Reading a nanobody interface on an Aliivibrio response regulator

The target is a response regulator transcription factor from an unclassified Aliivibrio, and the sequence used here may be just one domain of it. The binding site spans two helices, a strand, the loop leading into that strand and the tail of the chain. The binder is a nanobody, numbered sequentially like the target, with no antibody numbering scheme.

Target sequence: MKNKINVILVDDIKFSRKVISFIINKNFGDKVNILDANNSNDVQSILNKNITINGIISDIMMPNGDGLELIHMLSGHNHKIPMIIVSSVNKKNIEKALNKAESSGVNILNAFKKPILAEDIVISIESFMQQEVNNQQVDYYV

Starting nanobody: DVQLQESGGGLVQAGGSLRLSCAASGSISDALIVGWWRQAPGKEREFVARINSRGRIYLADSVKGRFTISIDSAENTLALQMNRLKPEDTAVYYCFANDGRAYWGQGTQVTVSS

The two are predicted to dock like this:
């Protein structure tokens, strides 16, 4: 039996999370467990549990700079959890967030402008699964 | 739209080397992320290597130490140098660029014979 992966989906807007969740569920079914987070504090709570997190999909443009707080929190985490950034803002602001995250040692696999396309979500999830499928080759930086 | 065209694929014996190149219609240096992905027969597309806008390089563990990714800004091309190739590296290799939206090349076949 193949292992189920755990993915944190971060957005302060519930409808945005439901759209992405629908696409994931449609394409992967029970292979992916989606853990909803409204903000960085929710992510901290999830990371404090004794479960393996295989990936994070996050909107970084959350109120009160909470997206940057999320990046700061993840920079202190020992695991190199791959992260996908999704944002409604322009390329310049996405680039700023990418640079901040990567200079902090956070593993940013990709970044997309909203609305994120279903294909981009699917490829992102497949990338998170690759680490589990290729355990013999152990991907530390995916 | 950004157009990407791969070249340099082919047949090579195990232990050999190939250099893939990707020409782009837009500035590669201005992209958020550029890189290479691959898809082996019967498998899902998987990450190989990327460069971000500040020049930071990430490699999949399966290719670390064997593959090198680089940008030639003057030629506006992205390259993947593949050394010590193994049969499991056999795949279609896709050039990838992201400026907020993802762009993919059509792919180039790499076949590594044992």
């Amino acid at each position: 039996m193949k292992n189920k992966i755990n993915v944190i989906l971060v957005d302060d807007i519930k409808f945005s999370r439901k759209v992405i969740s629908f696409i994931i569920n449609k394409n992967f079914g029970d292979k992916v467990n989606i853990l909803d987070a409204n903000n960085s504090n929710d992510v901290q709570s999830i990371l404090n549990k004794n479960i393996t997190i295989n990936g994070i999909i996050s909107d970084i443009m959350m109120p009160n700079g909470d997206g940057l707080e999320l990046i700061h929190m993840l920079s202190g985490h020992n695991h190199k959890i791959p992260m996908i950034i999704v944002s409604s803002v322009n390329k310049k602001n996405i680039e700023k967030a990418l640079n901040k995250a990567e200079s902090s040692g956070v593993n940013i696999l990709n970044a997309f402008k909203k609305p994120i396309l279903a294909e981009d979500i699917v490829i992102s999830i497949e990338s998170f699964m690759q680490q589990e499928v290729n355990n013999q080759q152990v991907d530390y930086y995916v | 739209d950004v157009q990407l065209q791969e070249s340099g694929g082919g047949l090579v014996q195990a232990g050999g080397s190939l250099r893939l190149s990707c020409a782009a219609s837009g500035s590669i240096s201005d992209a958020l992320i550029v890189g290479w992905w691959r898809q082996a027969p019967g498998k899902e597309r998987e990450f190989v290597a990327r460069i971000n806008s500040r020049g930071r390089i990430y490699l999949a563990d399966s290719v670390k130490g064997r593959f090198t990714i680089s940008i030639d800004s003057a030629e506006n091309t992205l390259a993947l140098q593949m050394n010590r190739l193994k049969p499991e590296d056999t795949a279609v290799y896709y050039c990838f660029a992201n400026d907020g939206r993802a762009y993919w090349g059509q792919g180039t076949q790499v076949t590594v014979s044992s």

Nothing here is measured: the structures are predicted, and each effect reflects a computed assessment of the interface. Each variant is compared with the working design, the best so far, and every mutation is in the nanobody.

What happens with p.Ser53Arg + p.Asp99Tyr? In CDR2, Ser53 hydrogen bonds to the target's Glu95 and rests against it, while Asp99 in CDR3 only grazes the target's Lys91. The pair is expected to hurt. No reliable binding arrangement emerges, so the contacts offer no explanation and neither mutation can be singled out.

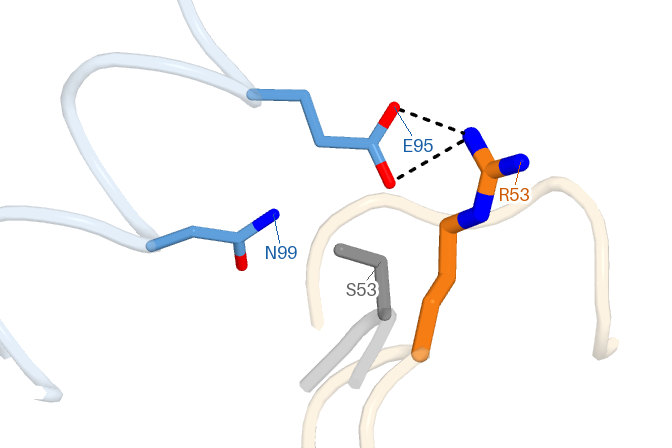
The p.Ser53Arg site with target Glu95 and Asn99; close-ups show the old side chain in gray, the new one in orange and target residues in blue. Only one of the repeated predictions is pictured each time, with dashes for its possible hydrogen bonds; the text follows the consensus of the predictions, so the two can differ.

How does p.Leu32Tyr fare? Leu32, in CDR1, lies against Lys91, Ile94, Glu95 and Leu98 on a target helix. This variant underperforms in silico, and its placement is uncertain. The larger, stiffer ring may be hard to accommodate as the nanobody currently sits.

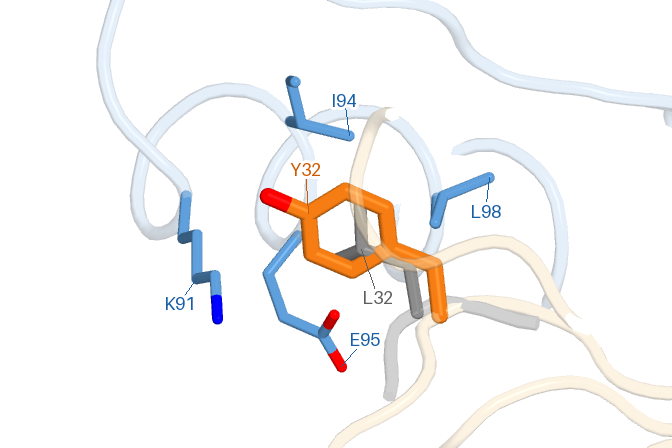
The p.Leu32Tyr site with target Lys91, Ile94, Glu95 and Leu98.

What about p.Ala102Leu, in CDR3? Ala102 hardly reaches the target's Phe112 and Asp120. The mutation is expected to help greatly, and it joins the working design. Leu102 packs against Phe112, and the nanobody shifts: its framework Arg45 gains a salt bridge with the target's Glu126, while its Glu44 stops pressing on that like-charged residue. The longer hydrophobic side chain probably covers an aromatic surface that alanine leaves exposed.

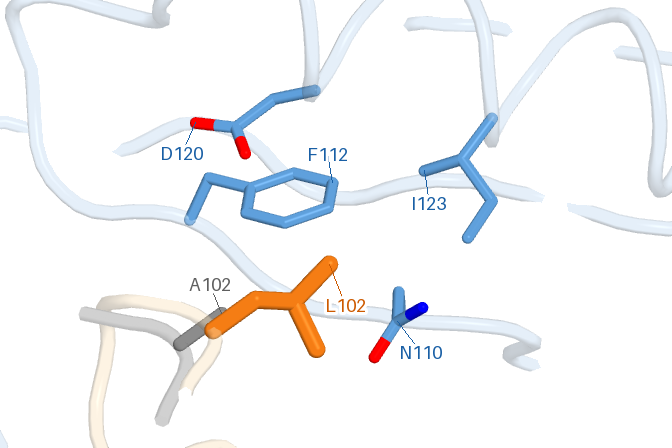
The p.Ala102Leu site with target Asn110, Phe112, Asp120 and Ile123.

What does p.Gly100Phe do? Gly100, also in CDR3, makes a backbone-to-backbone hydrogen bond with Lys113 on the target strand. Performance in silico is essentially unchanged, so glycine stays. Phe100 keeps that bond and contacts the target's Ser87, Val89, Ile94, Phe112 and Lys113. However, the nanobody's Arg50 and Tyr58 lose hydrogen bonds, and these losses may cancel the added packing.

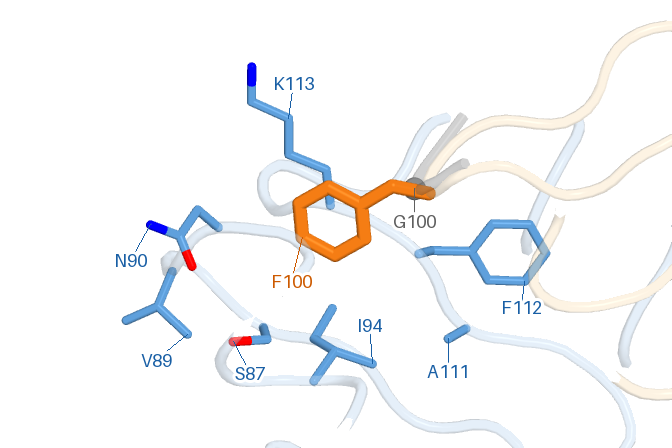
The p.Gly100Phe site with target Ser87, Val89, Ile94, Phe112 and Lys113.

Nearby in CDR3, what comes of p.Asn98Ile? Asn98 hydrogen bonds to the target's Asn110 and to the backbone of Ala111. The variant underperforms badly in silico and yields no trustworthy complex. Isoleucine's side chain cannot form hydrogen bonds, so it probably leaves polar groups on the strand without a partner.

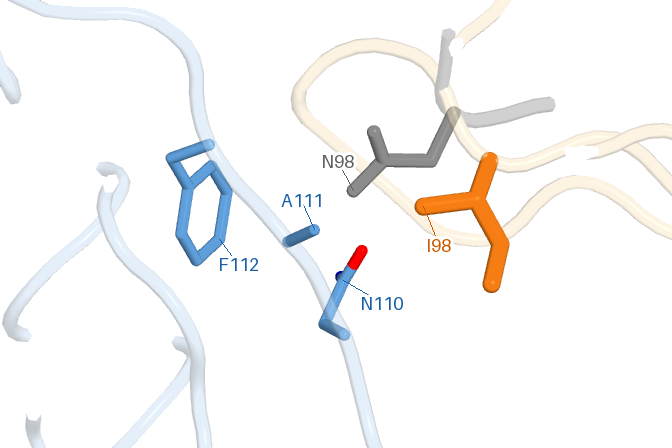
The p.Asn98Ile site with target Asn110, Ala111 and Phe112.

How does p.Gly100Arg compare? Glycine holds the target's Lys113 through backbone atoms alone. Arginine is expected to hurt severely, and the prediction does not settle on a dependable position for the nanobody. A long cation next to the target's Lys91 and Lys113 could be repelled.

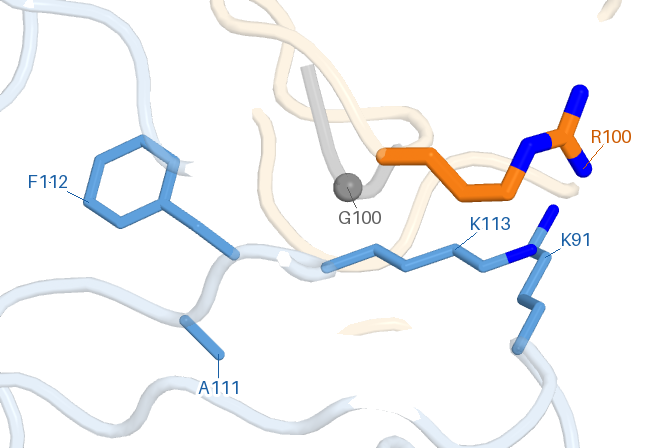
The p.Gly100Arg site with target Lys91, Ala111, Phe112 and Lys113.

What is the effect of p.Leu32Tyr + p.Ser53Arg? In the working design, Leu32 touches the target's Lys91, Ile94 and Glu95, and Ser53 hydrogen bonds to Glu95. The pair outperforms that design in silico, and both mutations are carried forward. Tyr32 spreads over the target's Ile94, Glu95, Leu98 and Ala111, while Arg53 hydrogen bonds to Asn99 and forms a salt bridge with Glu102. A broad ring on a largely hydrophobic patch and a cation beside an acid both make chemical sense, though neither can take the credit alone. Each appeared earlier in a losing variant, so they may depend on each other or on the shift that came with the nanobody's Leu102.

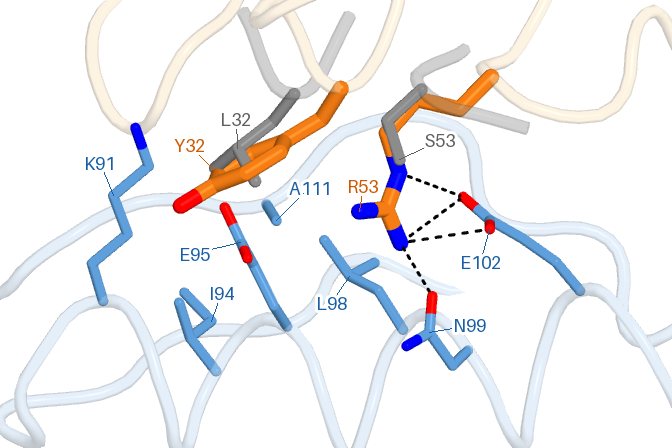
The p.Leu32Tyr + p.Ser53Arg sites with target Ile94, Glu95, Leu98, Asn99, Glu102 and Ala111.

Where does p.Asn52Tyr + p.Gly100Arg lead? Asn52 in CDR2 now only brushes the target's Glu102, and Gly100 retains its backbone bond to Lys113. This combination is expected to hurt. Tyr52 contacts the target's Glu102 and Ile108, bonding to the latter's backbone, but neighboring Arg53 trades Asn99 and Glu102 for Glu95. Arg100 keeps the backbone bond yet sits near the target's positive Lys91. Repulsion would fit both variants with arginine here, although the CDR2 rearrangement may also contribute.

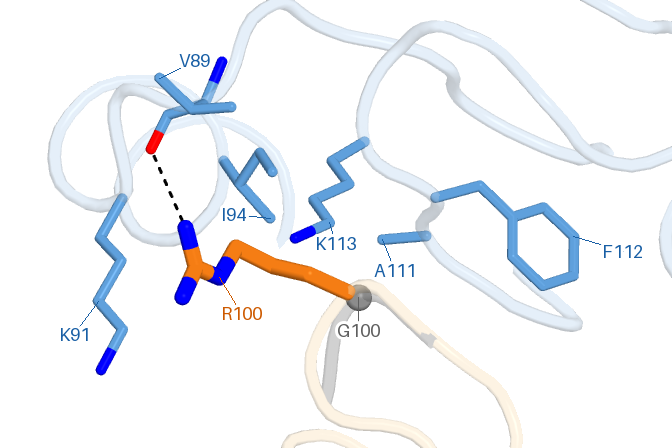
The p.Gly100Arg site with target Lys91, Ile94 and Lys113.

And p.Ile33Tyr + p.Asn52His? Ile33 in CDR1 rests on the target's Ile108 and Leu109, while Asn52 has little hold on Glu102. The variant underperforms in silico by a wide margin. Tyr33 bonds to the Ile108 backbone and touches Leu109 and Asn110, and His52 hydrogen bonds to Glu102. Meanwhile, the nanobody's Arg53 loses its salt bridge, and its Trp37 leaves the target's Ser127. The bulkier residues may gain local contacts at the expense of the overall fit.

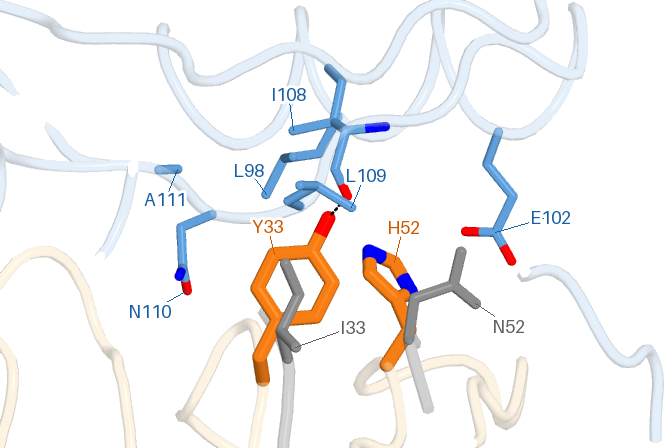
The p.Ile33Tyr + p.Asn52His sites with target Glu102, Ile108, Leu109 and Asn110.

What do the serines of p.Ile33Ser + p.Gly100Ser bring? They replace the isoleucine lying on the target's Ile108 and Leu109 and the glycine bonded to Lys113. Little difference is expected, and the working design is kept. Ser33 scarcely meets Leu109 and Asn110, and Ser100 preserves the backbone bond. The nanobody's Arg50 regains a bond to the target's Ile108 backbone, while its Asn98 loses the one to Asn110. Both positions seem to tolerate a small residue, unless opposing effects are cancelling.

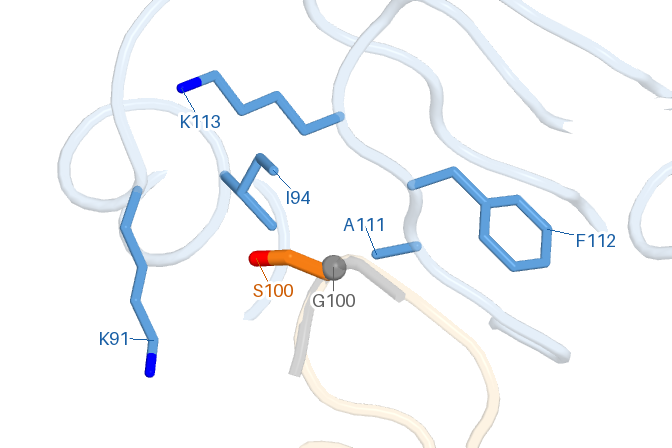
The p.Gly100Ser site with target Lys91, Ile94 and Lys113.

What follows from p.Arg56Asn + p.Arg101Asn? Arg56 in CDR2 hydrogen bonds to the target's Gly105 backbone and Gln137 and forms a salt bridge with Asp139, while Arg101 in CDR3 leans on Lys113. Replacing both is expected to hurt a great deal, and no convincing complex is predicted. Short, neutral asparagine probably cannot reproduce the network around Arg56, but the part played by Arg101 cannot be separated out.

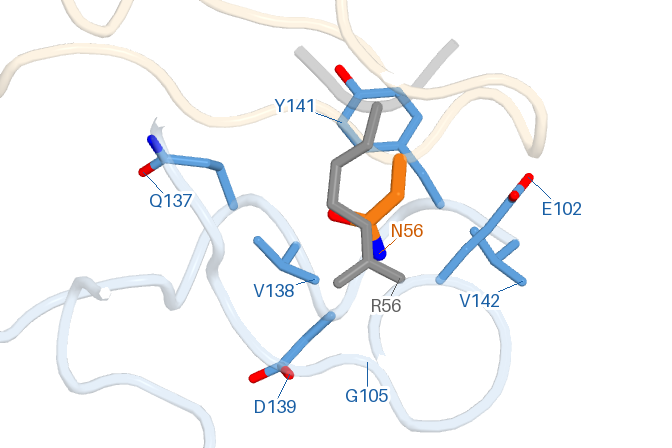
The p.Arg56Asn site with target Gly105, Gln137 and Asp139.

How does CDR3 respond to p.Phe96Trp + p.Leu102Asn? Phe96 makes only glancing contact with the target's Asn110, and Leu102 sits against Phe112. The variant falls far short of the working design in silico, with its position on the target left in doubt. A polar amide is probably a poor partner for Phe112, and tryptophan may add crowding.

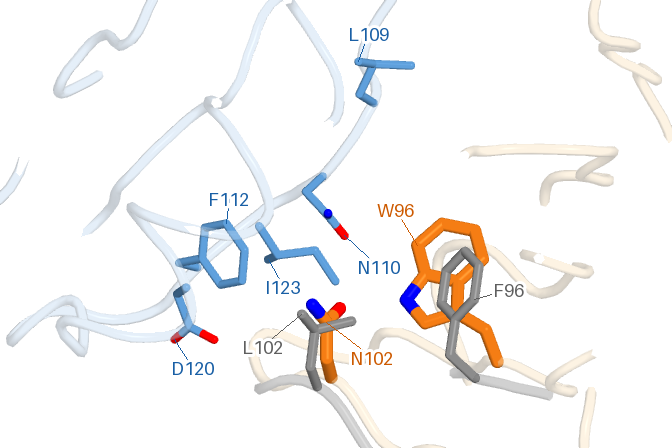
The p.Phe96Trp + p.Leu102Asn sites with target Asn110, Phe112, Asp120 and Ile123.

In CDR2, what does p.Asn52Lys + p.Arg54Tyr change? Asn52 is at the fringe of the target's Glu102, whereas Arg54 forms a salt bridge with that glutamate and also touches Ser103. The pair underperforms in silico. Lys52 hydrogen bonds to the target's Asn107 and the Ile108 backbone, and Tyr54 bonds to Asn99 and lies against Glu102. Arg53 again moves to the target's Glu95, so Glu102 loses its arginine partners, a plausible cost. Every replacement of Asn52 has coincided with Arg53 losing this bridge, though each came with a second mutation.

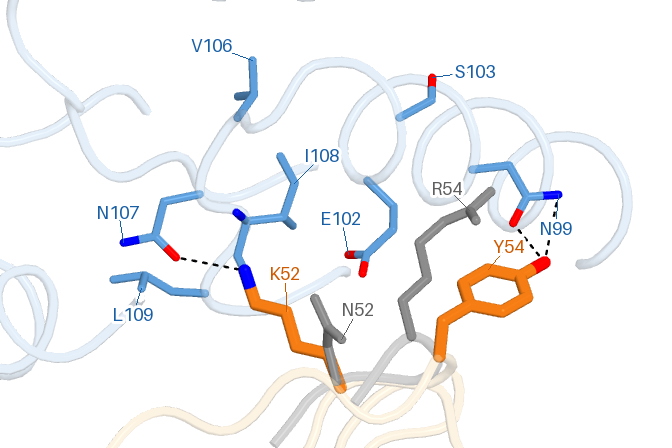
The p.Asn52Lys + p.Arg54Tyr sites with target Asn99, Glu102, Ser103, Asn107 and Ile108.

What results from p.Phe96Ser + p.Leu102His? Here again, Phe96 skims the target's Asn110 and Leu102 meets Phe112. A large drop in performance is expected. Ser96 has no consistent target contact, and His102 touches Ile123 instead of Phe112. Losing the leucine's packing is a likely cause, though removing the ring of Phe96 could also unsettle the nanobody itself.

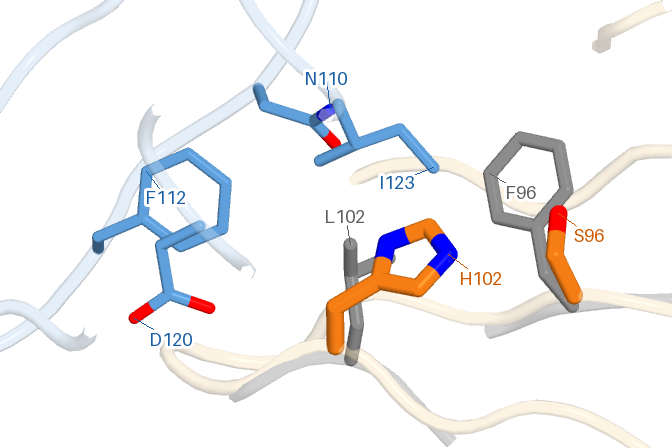
The p.Phe96Ser + p.Leu102His sites with target Asn110, Phe112, Asp120 and Ile123.

How does p.Gly100Phe behave now that Tyr32 and Arg53 are present? Gly100 still contributes its backbone bond to the target's Lys113. This time the mutation is expected to hurt. Phe100 keeps the bond and contacts the target's Asn90, Lys91, Ile94, Ala111 and Lys113, but Tyr32 loses its hold on Ile94 and Ala111. The two rings appear to compete for one patch, which would explain why phenylalanine was neutral while position 32 held leucine.

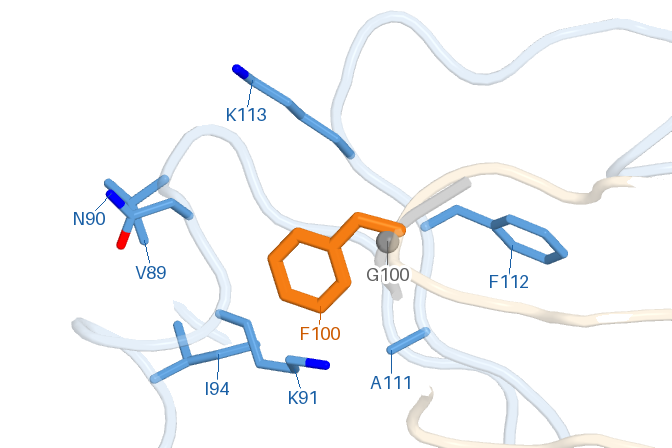
The p.Gly100Phe site with target Asn90, Lys91, Ile94, Ala111 and Lys113.

What does p.Leu102Asp do on its own? It replaces the leucine lying against the target's Phe112. The variant underperforms heavily in silico, and no credible placement is found. Aspartate likely gives up the hydrophobic contact while bringing a negative charge near the target's Asp120. This fits the poor showing of the variants with asparagine or histidine here.

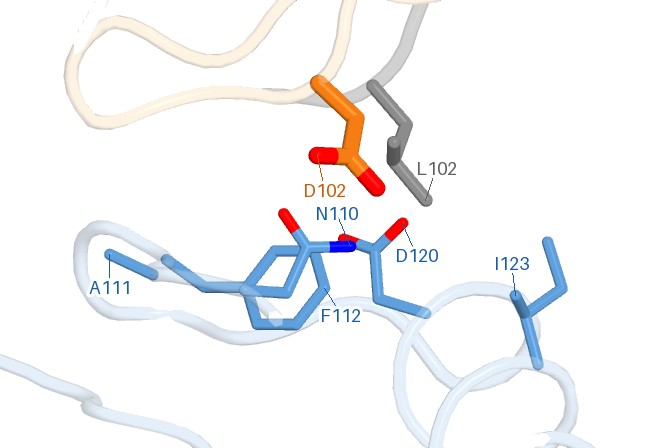
The p.Leu102Asp site with target Phe112, Asp120 and Ile123.

The best design overall carries p.Leu32Tyr + p.Ser53Arg + p.Ala102Leu. It far outperforms the starting nanobody in silico, and its interface is predicted with confidence.

Final nanobody: DVQLQESGGGLVQAGGSLRLSCAASGSISDAYIVGWWRQAPGKEREFVARINRRGRIYLADSVKGRFTISIDSAENTLALQMNRLKPEDTAVYYCFANDGRLYWGQGTQVTVSS

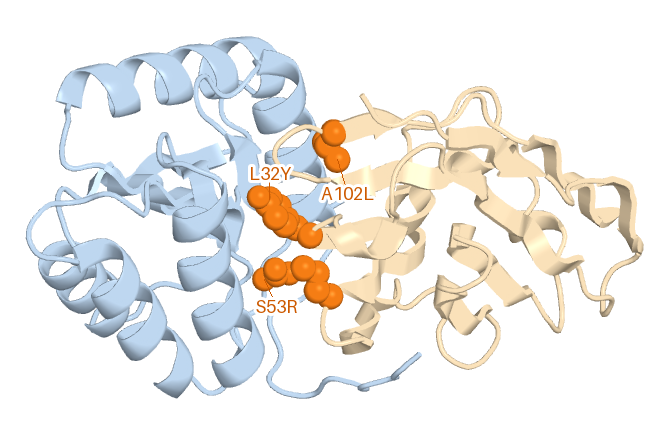
The whole final complex, with the target in pale blue, the nanobody in pale orange and the side chains that differ from the start as orange spheres.

For this target, the predictions most clearly favor a hydrophobic side chain, leucine among those tried, at nanobody position 102 against the target's Phe112. Beside it, they favor polar Asn98 and a small residue at position 100, hydrogen bonding along the target strand from Asn110 to Lys113. With Leu102 present, they favor Tyr32 on the target's Ile94, Leu98 and Ala111 together with Arg53. The target's acids are met by arginines: Arg53 and Arg54 at Glu102, Arg56 at Asp139 and Arg45 at Glu126. Framework Trp37 and Trp104 cover the target's Ile123, although neither they nor Arg45 were varied.

The predictions argue against polar or acidic residues at nanobody position 102, isoleucine at 98, and arginine at 100, where a ring is also disfavored once Tyr32 is present. Less firmly, because the evidence comes from paired mutations, they discourage enlarging Asn52 or removing the CDR2 arginines. New contacts alone are not enough, since several variants add them while displacing others and come out no better.